Side-chain swaps in an antibody Fv against an Acinetobacter cystatin domain-containing protein

The target was a cystatin domain-containing protein from Acinetobacter, possibly a single domain of it: MRLSIIGALAVAMTVLVKDKAVKCKKFELTDVSSGELIAARTLATEGQYFAIHEMVAKIQLIDDKGNKYQVTYEMLADTSSANFKKFEEMDYELQLKLNAESLENPSS

The starting antibody Fv, numbered sequentially along each chain, was: VH: QITLKESGPTLVKPTQTLTLTCTFSGFSPYLTVLQASWIRQPPGKALEWLASIYSDDRKFYNPSLKSRLTVTKDTSKNQVVLTMTNMDPVDTATYYCARMRDFNLVYWGQGTLVTVSS VL: DIQMTQSPSSLSTSVGDRVTITCRASQDVEDFVAWYQQKPGKAPKLLIYDADELQSGVASRFSGSGSGTDFTFTISSLQPEDVATYFCQQDYDAEFTFGQGTKLEIK

The predicted pose of the binder on its target:
Amino acid sequence: MRLSIIGALAVAMTVLVKDKAVKCKKFELTDVSSGELIAARTLATEGQYFAIHEMVAKIQLIDDKGNKYQVTYEMLADTSSANFKKFEEMDYELQLKLNAESLENPSS
Amino acid sequence: QITLKESGPTLVKPTQTLTLTCTFSGFSPYLTVLQASWIRQPPGKALEWLASIYSDDRKFYNPSLKSRLTVTKDTSKNQVVLTMTNMDPVDTATYYCARMRDFNLVYWGQGTLVTVSS
Amino acid sequence: DIQMTQSPSSLSTSVGDRVTITCRASQDVEDFVAWYQQKPGKAPKLLIYDADELQSGVASRFSGSGSGTDFTFTISSLQPEDVATYFCQQDYDAEFTFGQGTKLEIK
Repeated sequence: MRLSIIGALAVAMTVLVKDKAVKCKKFELTDVSSGELIAARTLATEGQYFAIHEMVAKIQLIDDKGNKYQVTYEMLADTSSANFKKFEEMDYELQLKLNAESLENPSS
Repeated sequence: QITLKESGPTLVKPTQTLTLTCTFSGFSPYLTVLQASWIRQPPGKALEWLASIYSDDRKFYNPSLKSRLTVTKDTSKNQVVLTMTNMDPVDTATYYCARMRDFNLVYWGQGTLVTVSS
Repeated sequence: DIQMTQSPSSLSTSVGDRVTITCRASQDVEDFVAWYQQKPGKAPKLLIYDADELQSGVASRFSGSGSGTDFTFTISSLQPEDVATYFCQQDYDAEFTFGQGTKLEIK
């Protein structure tokens, strides 16, 4: 299982599931491999930002029942900048956690 | 921030088809997500939702009107287009487009009054 | 479809008074209710979303509450510029519906 961290959104995001709005107040940010980051960057078309595609690869939104939903580039591009700051903060926290575990548990 | 503007005919005869265009302009990063709703308001009456189109091209229509409505978008022109067939004098209203952010109608156009009369 | 029943249909009160408008949904819509202000000849303006969240740039005298089927919109101290028609709206499903509106006037 990959290491992940749960964060709270600054502003709720809504996913349209069929014809129903599903509100998400939390997200899960999951570590990805360097190959997955490179693959995410290759999805960028002219005018799109690599950083948003990279974040799309890491994030699922979580509703109040614990269901998880994939995000799109467009959802992350349109959301509040406060939410993107939360994504960046949790990504930093996850990297600190990974580094701490690497130091405590050197490659076996 | 973005700005929305409705354009199209202001006078339509009964049975004709109405085509309205909503054009988005403003800060470039927000123009990469094109999703909107159309809402109308007869003079002195309540708001009535007509149709929505989402960034992934899913479309939803007011059930009482859906046989007459088509909503499309053209991302290269930053436009959302509403077509309403078989217009009738009861369809006289101000027609608004509004851009959704997380399904809330945050940015509204100024509206355009469409009069249906012979 | 989800019906939104708004009351009162009109309200006349004095500057400085507390104003309360209610909206009832025909089914449980959780907190997916928004409130709009519309001044004559203008487009609606979003004031409150998710039942109780204040939209950016909206004065703090506006507030909302409720969940499920019963929702309340409040102006804590009415100002002259608040003369408008107010609408509630559900966005619980993709087929949005609005209340009938409440016309607010000053005595």

All structures and effects on binding described here were computed rather than measured, and reflect how a structure prediction judged the interface.

The first candidate swapped heavy-chain Arg58 to Leu in CDR-H2, and the modelled interface deteriorated sharply from the start. The arginine had rested against target Leu16 and hydrogen-bonded to its backbone. A leucine side chain cannot make that bond, which may have mattered, although the variant's placement was too uncertain to read new contacts. The starting sequence remained the working design.

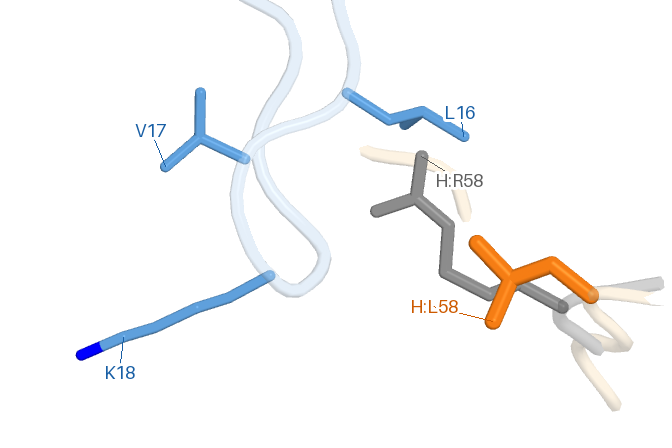
Heavy-chain Arg58 to Leu beside target Leu16, Val17 and Lys18, with the old side chain in gray, the new one in orange and the target residues in blue. Each close-up shows one of several predicted models, with close polar atoms joined by dashes; the discussion ignores those that don't recur across predictions.

Swapping light-chain Glu53 to Arg in CDR-L2 left the modelled interface about level. The glutamate had no consistent partner, whereas the arginine hydrogen-bonded to the backbone of target Ala10. The pose shifted too, so that heavy-chain Arg58 bonded to the backbone of target Lys18 and light-chain Phe32 met target Ala12 and Lys25. In exchange, light-chain Asp50 lost its salt bridge to target Lys23, and light-chain Tyr92 and Ala94 lost their backbone bonds to target Ala21 and Asp19. Gains and losses apparently cancelled, and the swap was dropped.

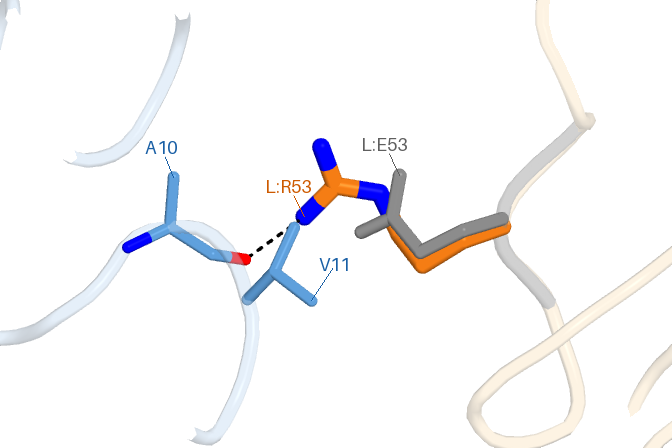
Light-chain Glu53 to Arg near target Ala10 and Val11, with the old binder laid onto the new pose.

The next candidate combined heavy-chain Ala36 to Val in CDR-H1 with heavy-chain Arg99 to His in CDR-H3, and the modelled interface improved. Position 36 had no regular contact with the target before or after. At position 99, a salt bridge to target Asp78, on a helix, became a hydrogen bond from the shorter histidine. Meanwhile heavy-chain Tyr30 settled against target Glu46 and Gly47, and heavy-chain Leu31 against target Tyr49. Better seating of CDR-H1 may explain the gain, but neither swap was tested alone. Both entered the working design.

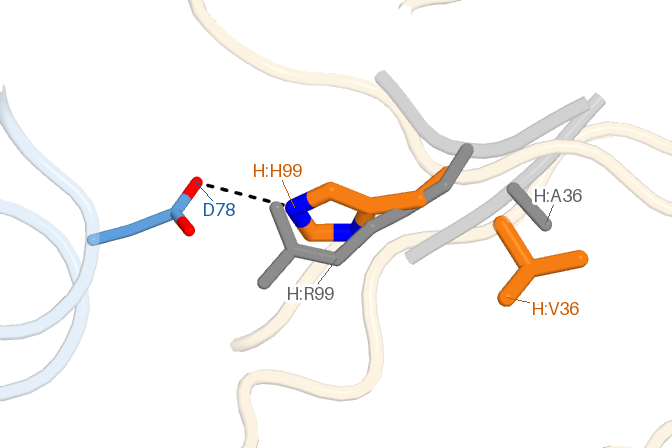
Heavy-chain Arg99 to His and Ala36 to Val, shown with target Asp78.

With heavy-chain Phe60 to Pro in CDR-H2, the modelled interface deteriorated severely. The phenylalanine ring had lain against target Leu16 and Asp19, and the proline variant yielded no trustworthy arrangement of the complex. Proline removes the aromatic surface and constrains the backbone, and either effect could have contributed. Phe60 stayed.

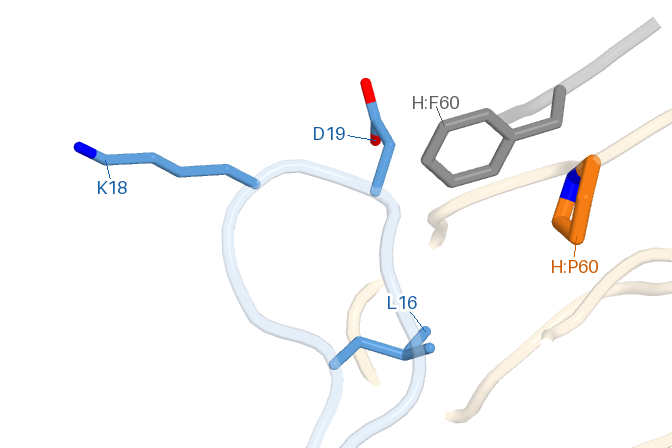
Heavy-chain Phe60 to Pro beside target Leu16, Lys18 and Asp19.

Heavy-chain Arg101 to Glu, in CDR-H3, caused a large deterioration of the modelled interface. In the working design, the arginine formed a salt bridge with target Asp78 and hydrogen-bonded to its backbone. The variant could not be placed reliably, but putting a negative charge opposite an aspartate probably turned attraction into repulsion. The swap was discarded.

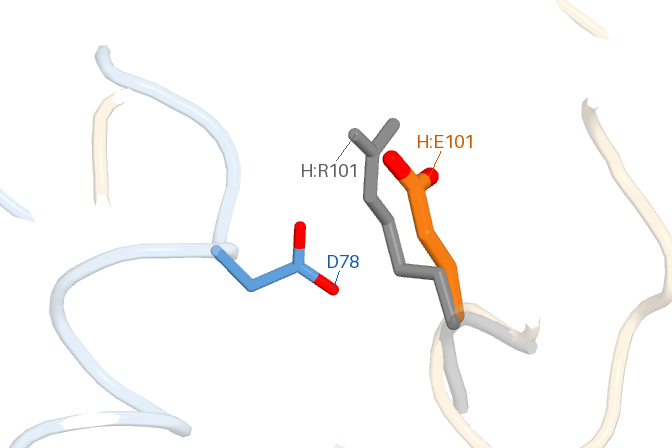
Heavy-chain Arg101 to Glu near target Asp78, with the variant laid onto the earlier design's pose.

Heavy-chain Arg58 to Leu was then tried on the working design carrying Val36 and His99, and the modelled interface again deteriorated steeply. The arginine had still been bonded to the backbone of target Leu16, and leucine again left the pose unresolved. The changes elsewhere in the heavy chain evidently could not compensate, so Arg58 was retained.

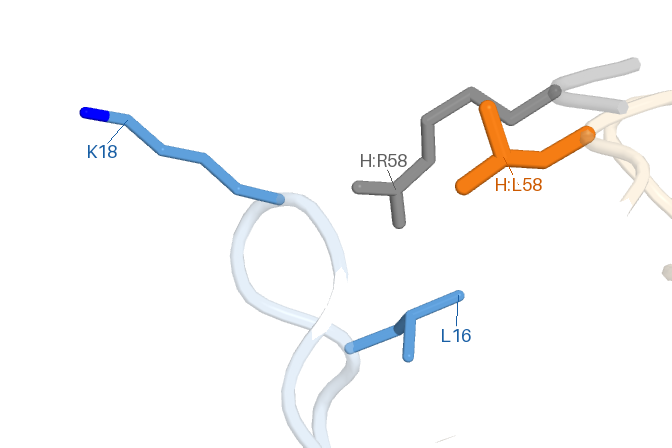
Heavy-chain Arg58 to Leu with target Leu16 and Lys18.

Pairing heavy-chain Tyr30 to Asp with heavy-chain Arg58 to Leu also made the modelled interface deteriorate greatly. The candidate removed the ring that lay against target Glu46 and Gly47 along with the arginine that held target Leu16, and no dependable pose emerged. An aspartate near Glu46 might be repelled, but Leu58 alone had already done severe damage, so the effect of Asp30 could not be separated. Neither swap was kept.

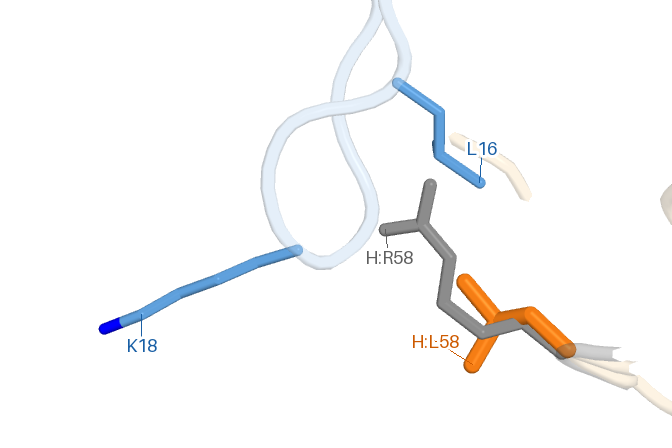
Heavy-chain Arg58 to Leu near target Leu16 and Lys18, with the variant laid onto the earlier design's pose.

Another candidate swapped heavy-chain Phe60 to Val, and the modelled interface deteriorated by a wide margin. Valine held neither of the ring's contacts with target Leu16 and Asp19. Light-chain Phe32 also came away from target Ala21, and light-chain Glu30 ended up near the similarly charged target Asp64. Since valine lacks proline's backbone restriction, the common problem at this position was probably the loss of a large ring that reached the target. The working design was unchanged.

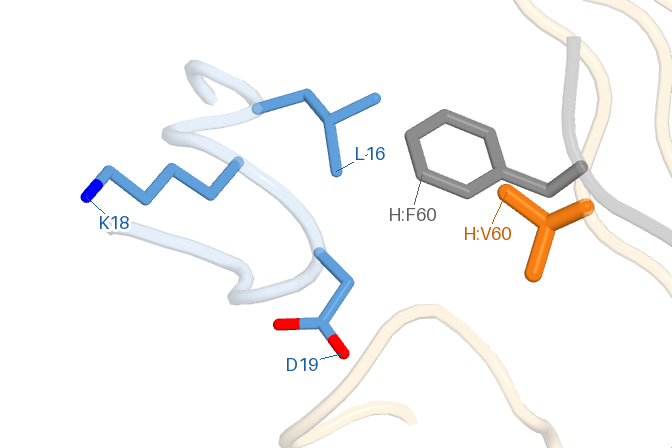
Heavy-chain Phe60 to Val beside target Leu16, Lys18 and Asp19.

After a swap of heavy-chain Arg58 to Met, the modelled interface deteriorated drastically. Methionine is long and flexible enough to imitate arginine's hydrocarbon stem against target Leu16, yet the prediction found no convincing pose. This pointed to the missing charged tip, with its bond to the target backbone, as the likely requirement. The candidate was set aside.

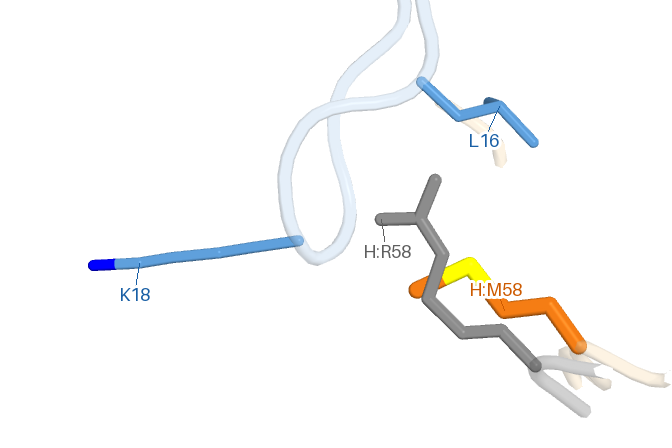
Heavy-chain Arg58 to Met with target Leu16 and Lys18.

Heavy-chain Phe103 to Ser, in CDR-H3, made the modelled interface deteriorate. The phenylalanine had covered the target strand residues Thr14, Leu16 and Ala21. Serine offered a hydrogen bond to Thr14 instead, and light-chain Asp91 gained a salt bridge to target Lys23. These polar additions seemingly did not repay the lost hydrophobic packing, and the swap was not carried forward.

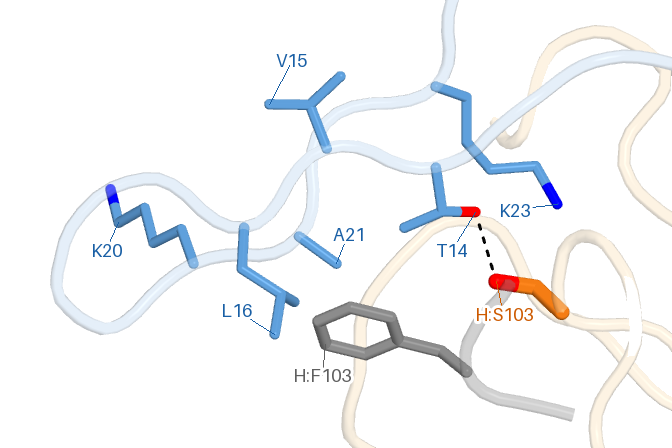
Heavy-chain Phe103 to Ser among target residues including Thr14, Leu16, Ala21 and Lys23.

With heavy-chain Tyr30 to Gly in CDR-H1, the modelled interface improved. The tyrosine's contacts with target Glu46 and Gly47 disappeared, and the glycine backbone hydrogen-bonded to Tyr73 on a target helix. Having no side chain, glycine allows backbone shapes that other residues resist, which may have let the loop present that bond. Gly30 joined the working design.

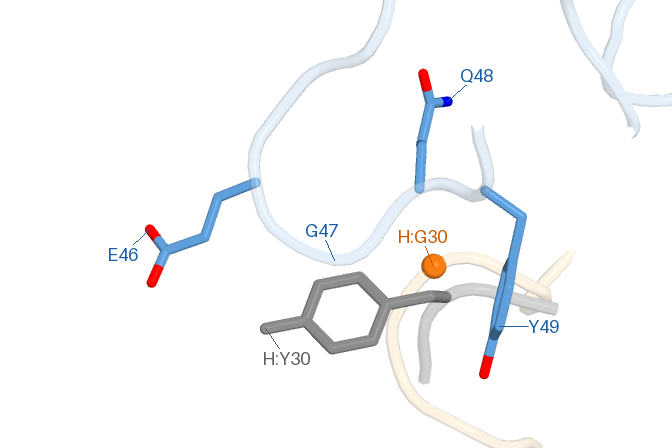
Heavy-chain Tyr30 to Gly beside target Glu46, Gly47, Gln48 and Tyr49.

Swapping heavy-chain Asp102 to Asn in CDR-H3 left the modelled interface essentially unchanged. Both residues lay against target Met13 and Thr14 and hydrogen-bonded to the Thr14 backbone. Asparagine added a bond to the backbone of target Ala12, and light-chain Asp93 came against target Lys20, but these extra contacts brought no clear benefit. Asp102 stayed in place.

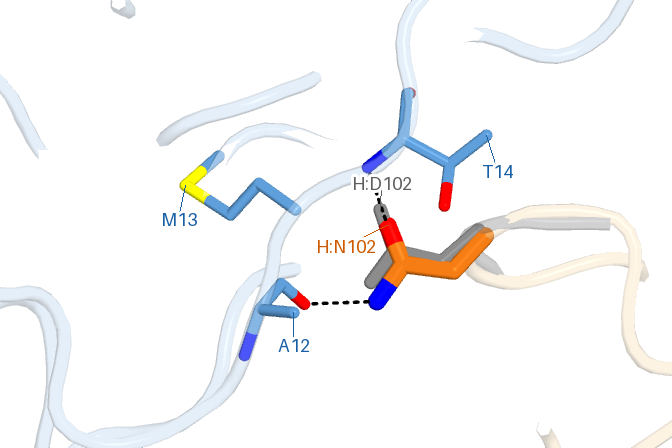
Heavy-chain Asp102 to Asn along target Ala12, Met13 and Thr14.

The next swap was light-chain Ala94 to Tyr in CDR-L3, and the modelled interface deteriorated. Alanine had sat against the target loop residue Asp19, with a hydrogen bond joining their backbones. Tyrosine touched target Leu16, Asp19 and Lys20 and bonded to the backbone of target Val17, but the original backbone bond was gone. Heavy-chain Phe60 lost its hold on target Leu16 and Asp19, and heavy-chain Phe103 left target Lys20. The bulky ring probably crowded out Phe60, a cost that gains elsewhere, including a salt bridge from light-chain Glu30 to target Lys20, did not cover. The working design kept its alanine.

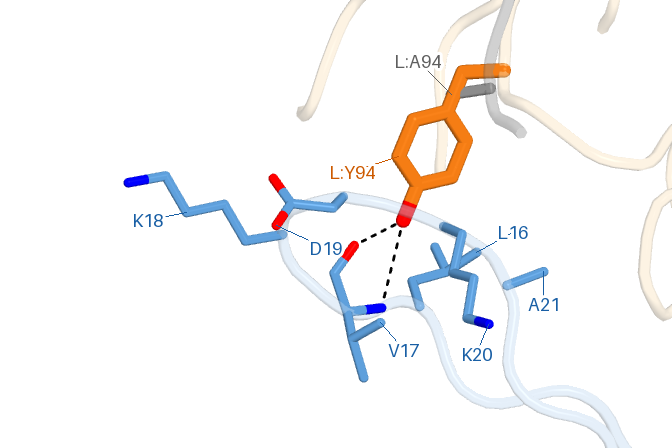
Light-chain Ala94 to Tyr beside the target stretch from Leu16 to Ala21.

Heavy-chain Leu31 to Trp, in CDR-H1, likewise made the modelled interface deteriorate. Leucine had leaned on target Tyr49, and tryptophan preserved that contact while also reaching target Ala77. The contacts did not explain the decline, and Leu31 was retained.

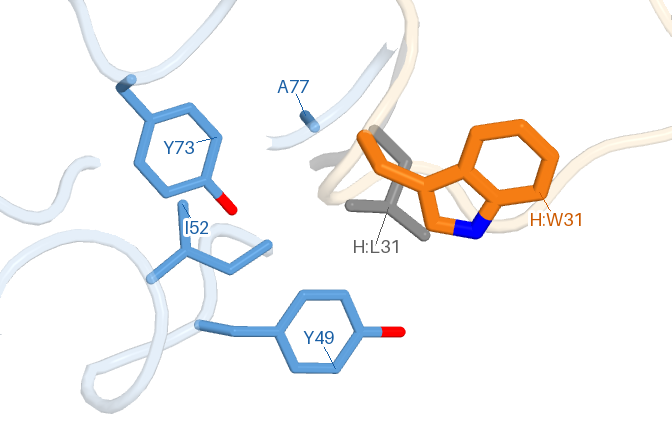
Heavy-chain Leu31 to Trp among target Tyr49, Ile52, Tyr73 and Ala77.

When a candidate swapped heavy-chain Phe103 to Met, the modelled interface improved. Methionine maintained the packing against target Thr14, Leu16 and Ala21, giving up only a contact that the ring had acquired with target Lys20. Light-chain Phe32 now reached target Val22, and light-chain Ala94 reached target Leu16. Taken with the serine result, this suggested that the site needed hydrophobic bulk, and that a flexible chain let its neighbours fit more closely than a rigid ring did. Met103 entered the working design.

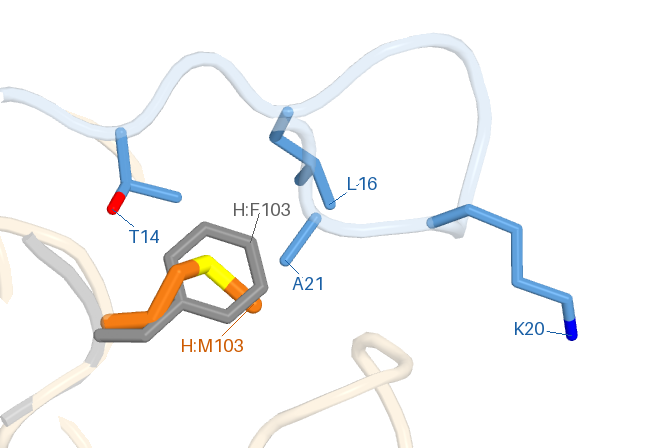
Heavy-chain Phe103 to Met with target Thr14, Leu16, Lys20 and Ala21.

Heavy-chain Asp102 to Asn was tried next to the new methionine, and the modelled interface held steady. Asparagine reproduced the aspartate's contacts with target Met13 and Thr14, including the bond to the Thr14 backbone. Size and hydrogen bonding therefore seemed to matter more here than charge. The working design continued with Asp102.

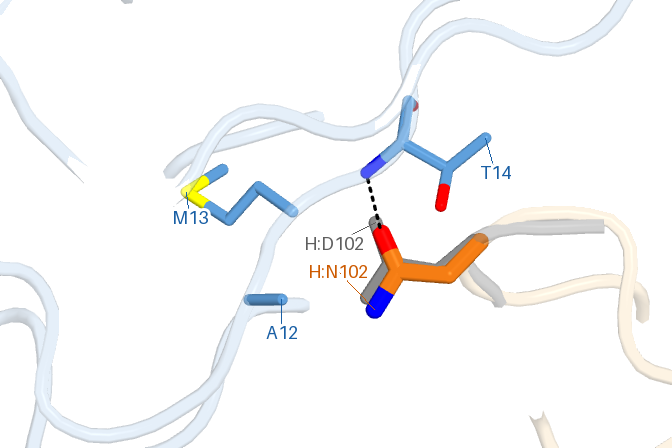
Heavy-chain Asp102 to Asn beside target Ala12, Met13 and Thr14.

Swapping heavy-chain Arg58 to Phe made the modelled interface deteriorate heavily. The ring lay against target Leu16 and Lys18, but the hydrogen bond to the Leu16 backbone was absent, and light-chain Phe32 lost touch with target Val22. As with leucine and methionine, a nonpolar side chain appeared unable to replace arginine's polar tip. The swap was rejected.

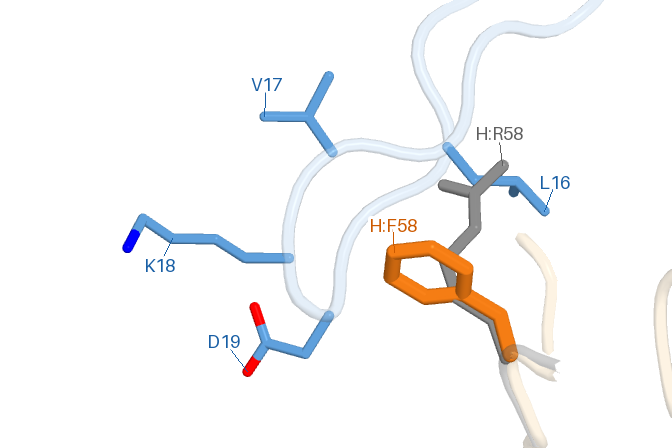
Heavy-chain Arg58 to Phe near target Leu16, Val17, Lys18 and Asp19, with the old binder laid onto the new pose.

The best design overall carried the heavy-chain swaps Tyr30 to Gly, Ala36 to Val, Arg99 to His and Phe103 to Met, with the light chain unchanged. Its modelled interface was greatly improved over the start and was predicted with confidence. Its sequence was: VH: QITLKESGPTLVKPTQTLTLTCTFSGFSPGLTVLQVSWIRQPPGKALEWLASIYSDDRKFYNPSLKSRLTVTKDTSKNQVVLTMTNMDPVDTATYYCAHMRDMNLVYWGQGTLVTVSS VL: DIQMTQSPSSLSTSVGDRVTITCRASQDVEDFVAWYQQKPGKAPKLLIYDADELQSGVASRFSGSGSGTDFTFTISSLQPEDVATYFCQQDYDAEFTFGQGTKLEIK

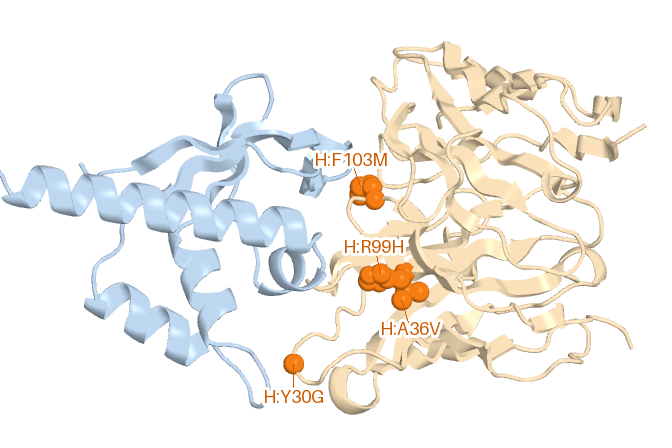
The whole final complex, with the target in pale blue, the binder in pale orange and the side chains that differ from the start as orange spheres.

Against this target, the predictions favored a binder that gripped the stretch from Met13 to Lys23 through both packing and bonds to its backbone. Target Leu16 was the hub, surrounded by heavy-chain Tyr54, Arg58, Phe60 and Met103 and light-chain Ala94. The heavy chain did best with arginine at 58, a large ring at 60 and a flexible hydrophobic side chain at 103, while 102 accepted aspartate or asparagine. A small residue at light-chain 94 suited the backbone pairing with target Asp19, alongside that of light-chain Tyr92 with target Ala21. Light-chain Asp31, Asp50 and Asp93 met the charges of target Lys23 and Lys20, and light-chain Phe32 covered the nearby strand, though these positions were never varied.

On the target's helical side, the predictions favored heavy-chain Arg101 and His99 facing Asp78, with the histidine tested only together with heavy-chain Val36. They also preferred glycine at heavy-chain 30, bonded to target Tyr73, and leucine at heavy-chain 31 against target Tyr49. The changes they disfavored were a nonpolar residue at heavy-chain 58, small ones at heavy-chain 60 or 103, an acid at heavy-chain 101, and bulky aromatics at heavy-chain 31 or light-chain 94, even when those rings touched more of the target.